# Designing a nanobody against a DUF5615 protein

The target is a DUF5615 domain-containing protein from a Flavobacteriales bacterium.

Target sequence: MKFLIDENLSDKLAAHLDADHPGTQHVKHLRLAAQPDAQLWELARQDGFVILTQDDDFVELSALHGAPPKVVHLAMGNHTTPEWLGIIRANAPAIASFAADPDARLLVLR

Starting nanobody, numbered sequentially along the chain: QVQLVESGGGVVQPGRSLRLSCAASGSISSIEIMGWYRQAPGKQRELVASINLENGRTNYADSVKGRFTISRDNSKNTMYLQMNSLKPEDTAVYYCYAISLGELYRDGDGDGFYWGQGTQVTVSS

In silico complex, binder last:
Amino acid sequence: MKFLIDENLSDKLAAHLDADHPGTQHVKHLRLAAQPDAQLWELARQDGFVILTQDDDFVELSALHGAPPKVVHLAMGNHTTPEWLGIIRANAPAIASFAADPDARLLVLR
Amino acid sequence: QVQLVESGGGVVQPGRSLRLSCAASGSISSIEIMGWYRQAPGKQRELVASINLENGRTNYADSVKGRFTISRDNSKNTMYLQMNSLKPEDTAVYYCYAISLGELYRDGDGDGFYWGQGTQVTVSS
Repeated sequence: MKFLIDENLSDKLAAHLDADHPGTQHVKHLRLAAQPDAQLWELARQDGFVILTQDDDFVELSALHGAPPKVVHLAMGNHTTPEWLGIIRANAPAIASFAADPDARLLVLR
Repeated sequence: QVQLVESGGGVVQPGRSLRLSCAASGSISSIEIMGWYRQAPGKQRELVASINLENGRTNYADSVKGRFTISRDNSKNTMYLQMNSLKPEDTAVYYCYAISLGELYRDGDGDGFYWGQGTQVTVSS
């Protein structure tokens, strides 16, 4: 699986996650920063991204449209890039199971 | 289980206002987000407005910013959508929705996403 990382998170996180998840991108590197969430949603659907976000807007889009794309929502406080990387790696089994589940659409990490 | 009941729809002329209400009942203590989406004939469903019940943050579709205001009454578990300066393009069925706190959401039953039956808003000259 590959992530599309929302503008609220560092592009440094995307670079580190790309090692474990080849094809991972940050929205600014696709020139989608400041674009409407609907455009990011459609790109993630078409190109097979899992959205990684702190933003409630993608939770709401998941509720409305379902998967694809799948959404991983980071429902915790602000963290540094090394802290986020540690959190994602600690949850890697749950994220992998989620990504492989054909019926799953949203995973909330708290 | 959560039940959502919408009211306040109707037929109005362009430039007029309507106020939609959404009353929530049932197992409502776990609801984290409430909002509205709409669907016009032949169009995809569109998120209109939402409010995060924990921190009060609101979000609006660009098409309604400055015209629509979402609010809530905590004592009545009721959410409102004030719709001002209505345009023919706002004609749609408006649905209230709620999202309860959870960790894993799957397609099918038992998922923590709830929505009502909808209320028709028609803006016509």

All structures and binding effects here are computed, not measured.

## Round 1: S to I at position 50, I to P at position 99

Problem: The starting nanobody is the first template. Its S50, in CDR2, hydrogen-bonds to target E60, while its I99, in CDR3, rests against target V59, E60 and A63. After both swaps, does predicted binding go down?

Solution: Yes, sharply, and the template stays. No reliable bound structure emerges. A lost hydrogen bond or a backbone constrained by proline could each be responsible.

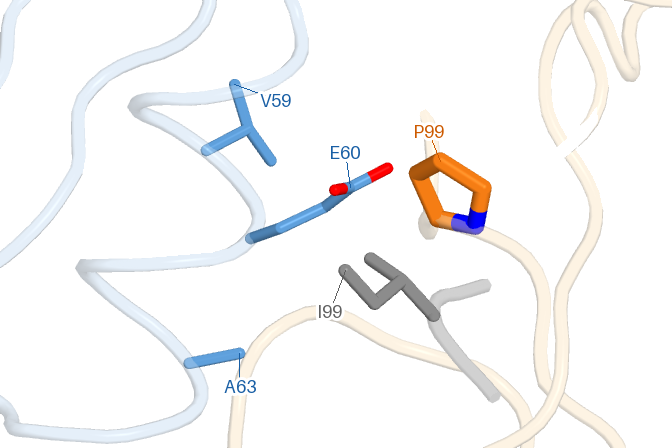
I to P at position 99 near target V59, E60 and A63, with the old side chain gray, the new one orange and target residues blue. These views use one predicted model apiece and draw its polar contacts as dashes; the discussion ignores those that don't recur across predictions.

## Round 2: F to L at position 113

Problem: Binder F113, in CDR3, lies against target A63, R105 and L106. Does leucine leave predicted binding intact?

Solution: No, it severely impairs predicted binding, and the binder's placement becomes uncertain. Leucine is also hydrophobic, so the ring's size or flat shape probably matters.

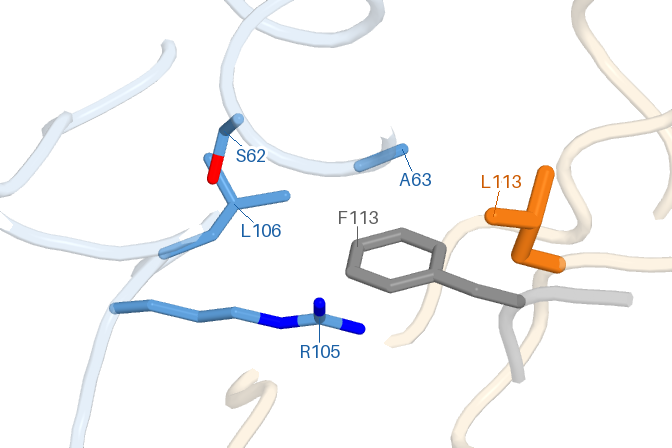
F to L at position 113, with target S62, A63, R105 and L106.

## Round 3: F to S at position 113

Problem: Serine replaces the same ring beside target A63, R105 and L106. Is this variant expected to bind less well than the template?

Solution: Yes, far weaker binding is predicted, with no dependable model of the complex. Small, polar serine presumably cannot cover the surface that phenylalanine does.

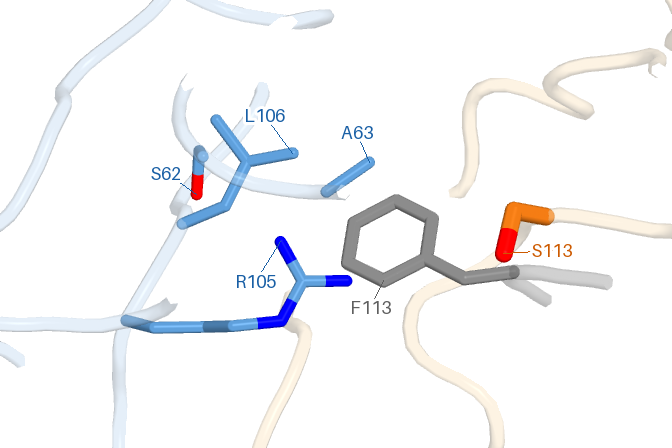
F to S at position 113, with target S62, A63, R105 and L106.

## Round 4: I to N at position 33, N to S at position 52

Problem: Binder I33, in CDR1, leans on target D56 and E60, and binder N52, in CDR2, hydrogen-bonds to that same D56. Does predicted binding fall after these swaps?

Solution: Yes, steeply, and the new contacts cannot be assigned. Asparagine may give up hydrophobic contact and serine may be too short to reach, but their effects cannot be separated.

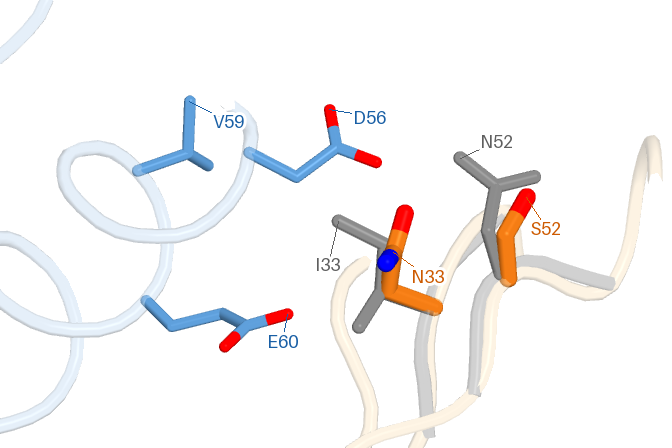
I to N at position 33 and N to S at position 52, laid onto the template's pose, with target D56, V59 and E60.

## Round 5: E to S at position 103, F to L at position 113

Problem: In CDR3, E103 pairs its backbone with that of target V108, and F113 contacts target A63, R105 and L106. Do the swaps leave predicted binding intact?

Solution: No, modelled binding suffers greatly, and no convincing complex forms. Leucine at 113 does this alone in round 2, so the result says little about serine.

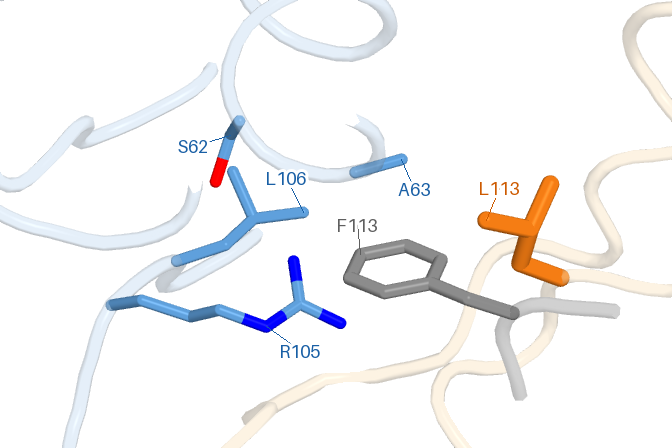
F to L at position 113, with target S62, A63, R105 and L106.

## Round 6: E to L at position 103

Problem: Binder E103 holds target V108 through a backbone hydrogen bond. Would one expect a leucine variant to bind less well?

Solution: No, comparable binding is expected, and the template stays. L103 keeps the bond, suggesting that the glutamate side chain is dispensable. A backbone bond to target R110 passes from binder G102 to L101, while binder I99 and Y105 lose contact with target A63 and V108, respectively.

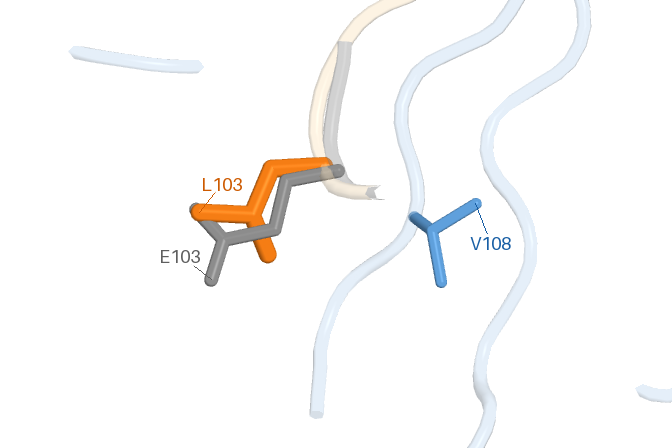
E to L at position 103, with target V108.

## Round 7: N to R at position 59

Problem: Binder N59, in CDR2, hydrogen-bonds to target D57. With arginine there, does predicted binding go down?

Solution: No, it goes up instead, and this variant becomes the template. R59 lies along target D57 and forms salt bridges with target D57 and E60. A long, positive side chain appears to suit this acidic helix.

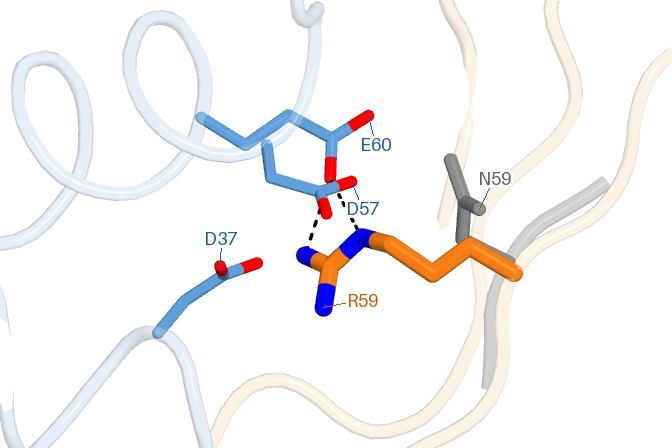
N to R at position 59, with target D37, D57 and E60.

## Round 8: R to Y at position 106

Problem: Binder R106, in CDR3, forms salt bridges with target D101 and D103 and rests on target D103 and A104. Does tyrosine leave modelled binding intact?

Solution: Yes, predicted binding is essentially untouched, and the template keeps arginine. The loop slips by one residue: Y106 pairs with the backbone of target R105 and L106 and covers target L106 and V108. Binder L104 takes over the bond to target V108, and binder Y105 reaches target F98 and D101. These contacts may offset the lost salt bridges.

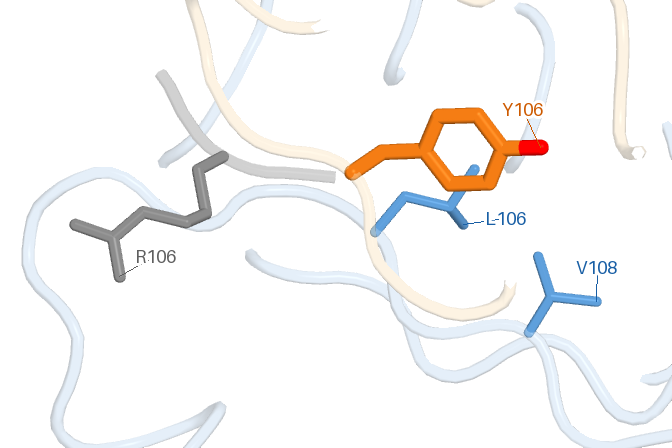
R to Y at position 106, with the old binder laid onto the new pose beside target L106 and V108.

## Round 9: R to K at position 59, Y to S at position 105

Problem: Binder R59 pairs with target D57 and E60. In CDR3, Y105 bonds backbone to backbone with target R105 and L106 and covers target L106 and V108. Is the nanobody expected to bind less well after both swaps?

Solution: Yes, much weaker binding is predicted, with no trustworthy placement. Lysine keeps the charge, making the missing ring the likelier cause, though neither swap is tested alone.

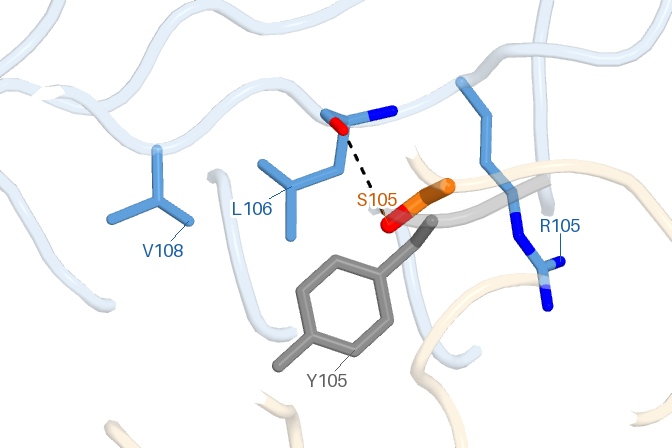
Y to S at position 105, with target R105, L106 and V108.

## Round 10: G to I at position 102, E to P at position 103

Problem: In this template's CDR3, G102 only grazes target V108 and R110, while E103 bonds to the backbone of target V108. Does predicted binding drop after these swaps?

Solution: No, it rises, and both enter the template. I102 just brushes target V108, and P103 keeps the backbone bond, so the contacts do not explain the gain. Replacing glycine and adding proline may together stiffen the loop in its bound shape.

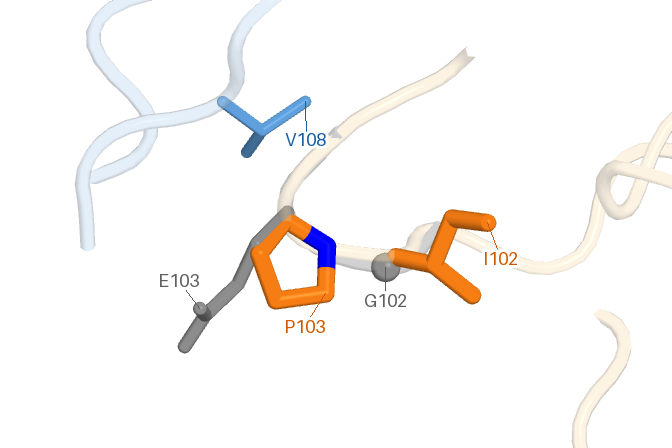
G to I at position 102 and E to P at position 103, with target V108.

## Round 11: I to K at position 33, R to N at position 59

Problem: Binder I33 touches target D56 and E60, and binder R59 now forms salt bridges with target D55 and D57. Does computed binding survive both swaps intact?

Solution: No, predicted binding is badly impaired, and the bound arrangement is unclear. Asparagine reverses round 7, but the starting design accommodates it, so suspicion falls on lysine. Position 33 may need hydrophobic contact even beside acidic residues.

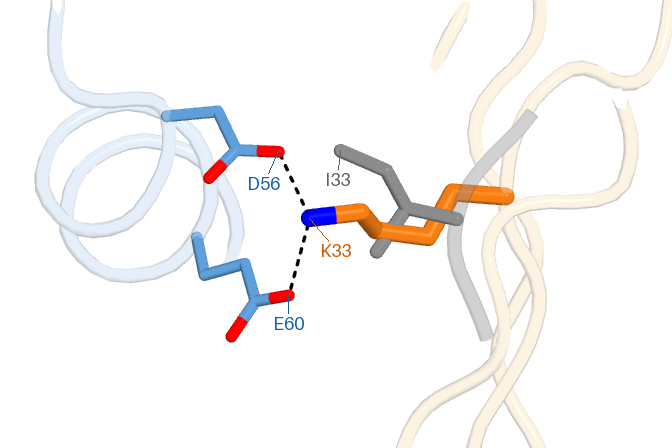
I to K at position 33, with target D56 and E60.

## Round 12: S to N at position 50, D to E at position 107

Problem: Binder S50 hydrogen-bonds to target E60. In CDR3, D107 makes a backbone bond with target D103 and a salt bridge with target R105. Would one expect this variant to bind less well?

Solution: Yes, far poorer binding is expected, and no clear complex emerges. Both side chains grow, so crowding is plausible, but this round alone cannot say where.

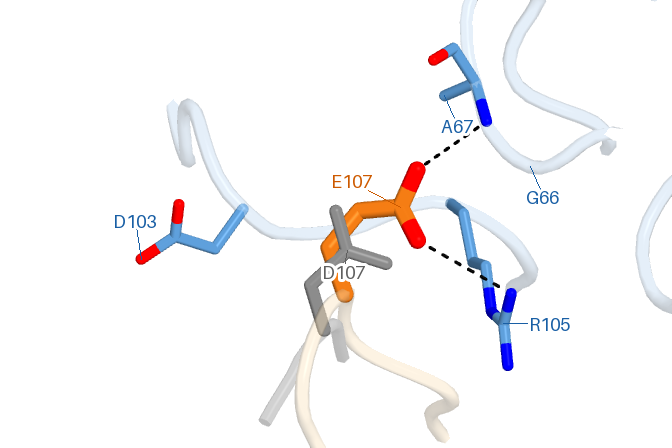
D to E at position 107, with target G66, A67, D103 and R105.

## Round 13: Y to F at position 105

Problem: Binder Y105 pairs with the backbone of target R105 and L106 and lies over target L106 and V108. Without its hydroxyl, does predicted binding go down?

Solution: No, it goes up, and F105 joins the template. It keeps the same contacts, while binder L101 trades packing against target R110 for a backbone hydrogen bond. A less polar ring probably suits this hydrophobic patch better.

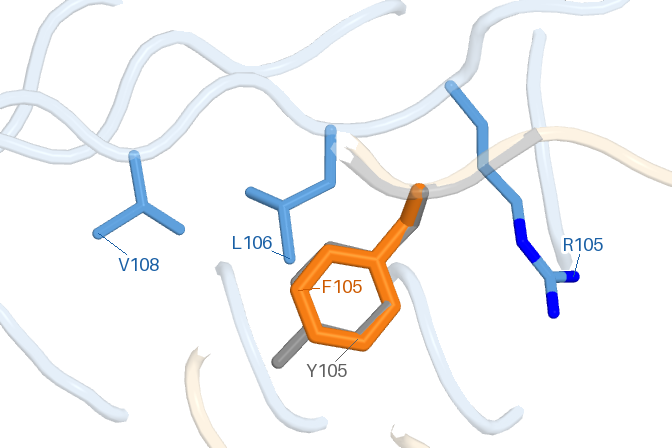
Y to F at position 105, with target R105, L106 and V108.

## Round 14: D to E at position 107

Problem: Binder D107 bonds to the backbone of target D103 and pairs its charge with target R105. Does glutamate alone leave predicted binding intact?

Solution: Yes, computed binding is about level, and the template keeps aspartate. E107 retains both interactions, leans on target R105 and hydrogen-bonds to the backbone of target A67, without evident benefit. This points to asparagine at 50 as the trouble in round 12, although the template has since changed.

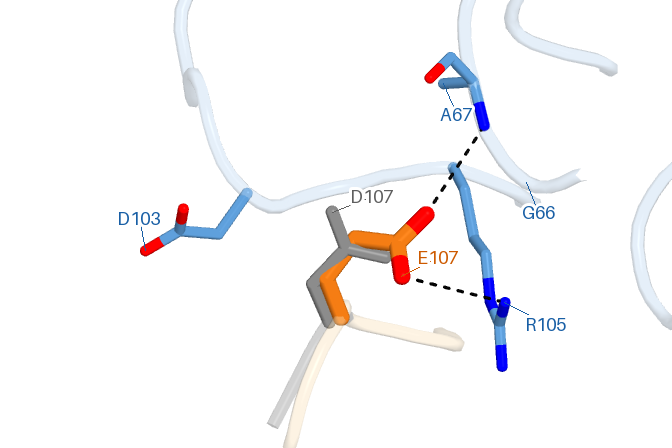
D to E at position 107, with target G66, A67, D103 and R105.

## Round 15: F to R at position 105

Problem: Binder F105 covers target L106 and V108 and pairs with the backbone of target R105 and L106. Is the arginine variant expected to bind less well than the template?

Solution: Yes, far weaker binding is predicted. The backbone bonds survive, but the hydrophobic contacts vanish and the new positive charge sits near target R105. Lost packing and repulsion probably both contribute.

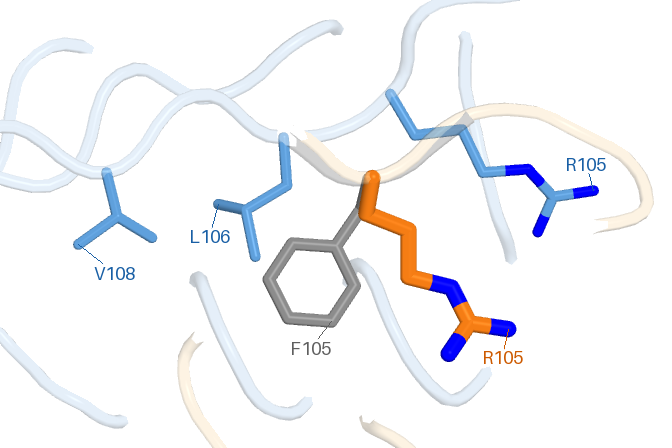
F to R at position 105, with target R105, L106 and V108.

## Round 16: R to Y at position 106, G to D at position 110

Problem: Binder R106 forms salt bridges with target D101 and D103 and touches target A104. G110, also in CDR3, has no consistent target contact. Does predicted binding fall after both swaps?

Solution: Yes, a long way. D110 gains a salt bridge with target R105, and Y106 again moves onto target L106 and V108. Binder P103 and F105 lose their backbone bonds to target V108 and R105, respectively, and binder L104 leaves target F98. The altered loop may tolerate slipping less well than in round 8, or aspartate may distort it.

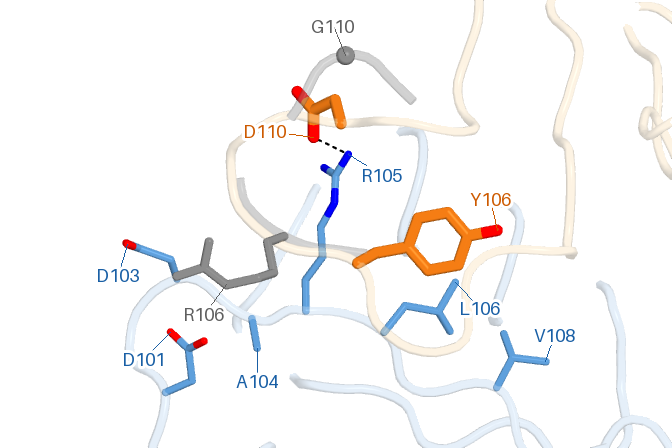
R to Y at position 106 and G to D at position 110, with target D101, D103, A104, R105, L106 and V108.

## Round 17: I to L at position 99

Problem: Binder I99 sits against target V59 and E60. Does its isomer leucine leave modelled binding intact?

Solution: No, it impairs predicted binding, and the template stays. L99 only skims target V59, E60 and A63, suggesting that isoleucine's branching fits this helix more closely.

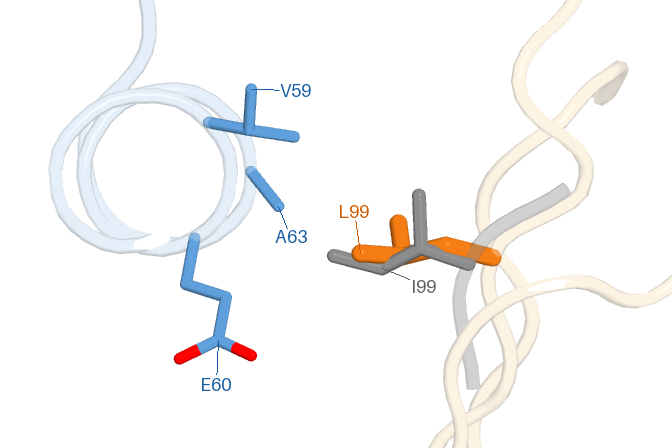
I to L at position 99, with target V59, E60 and A63.

## The resulting design

The best design carries N to R at position 59, G to I at position 102, E to P at position 103 and Y to F at position 105. It is predicted to bind far better than the starting nanobody, with a confidently modelled interface.

Final sequence: QVQLVESGGGVVQPGRSLRLSCAASGSISSIEIMGWYRQAPGKQRELVASINLENGRTRYADSVKGRFTISRDNSKNTMYLQMNSLKPEDTAVYYCYAISLIPLFRDGDGDGFYWGQGTQVTVSS

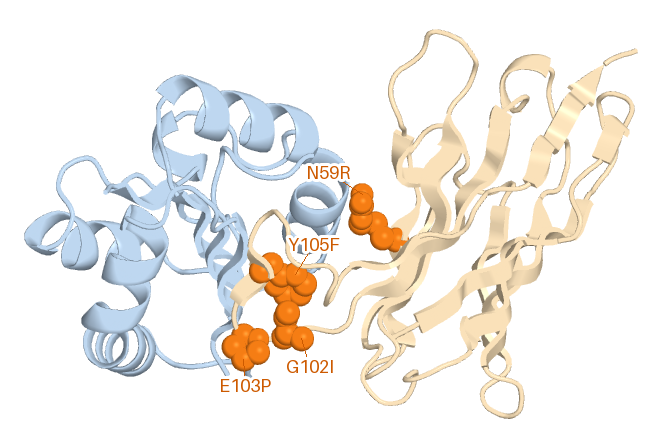
The whole final complex, with the target pale blue, the binder pale orange and the changed side chains as orange spheres.

## What this target wants from a binder

Along the target's helix from D56 to L64, the predictions favor a binder with arginine at 59, isoleucines at 33 and 99, and compact hydrogen-bonding residues at 50 and 52. Framework residues Y37, R45 and L47 also surround target L64, though no swap tests them.

Along the target's strand from R105 to V108, the predictions favor CDR3 backbone pairing and a nonpolar ring at binder position 105, with I102 and P103 taken together. Nearby, binder position 113 prefers phenylalanine and 107 accepts either acidic residue, while binder R106 complements target D101 and D103.

The predictions argue against leucine or serine at 113, arginine at 105 and leucine at 99. Less certainly, because the evidence comes from paired swaps, they also disfavor polar residues at 33, larger ones at 50, and Y106 combined with D110.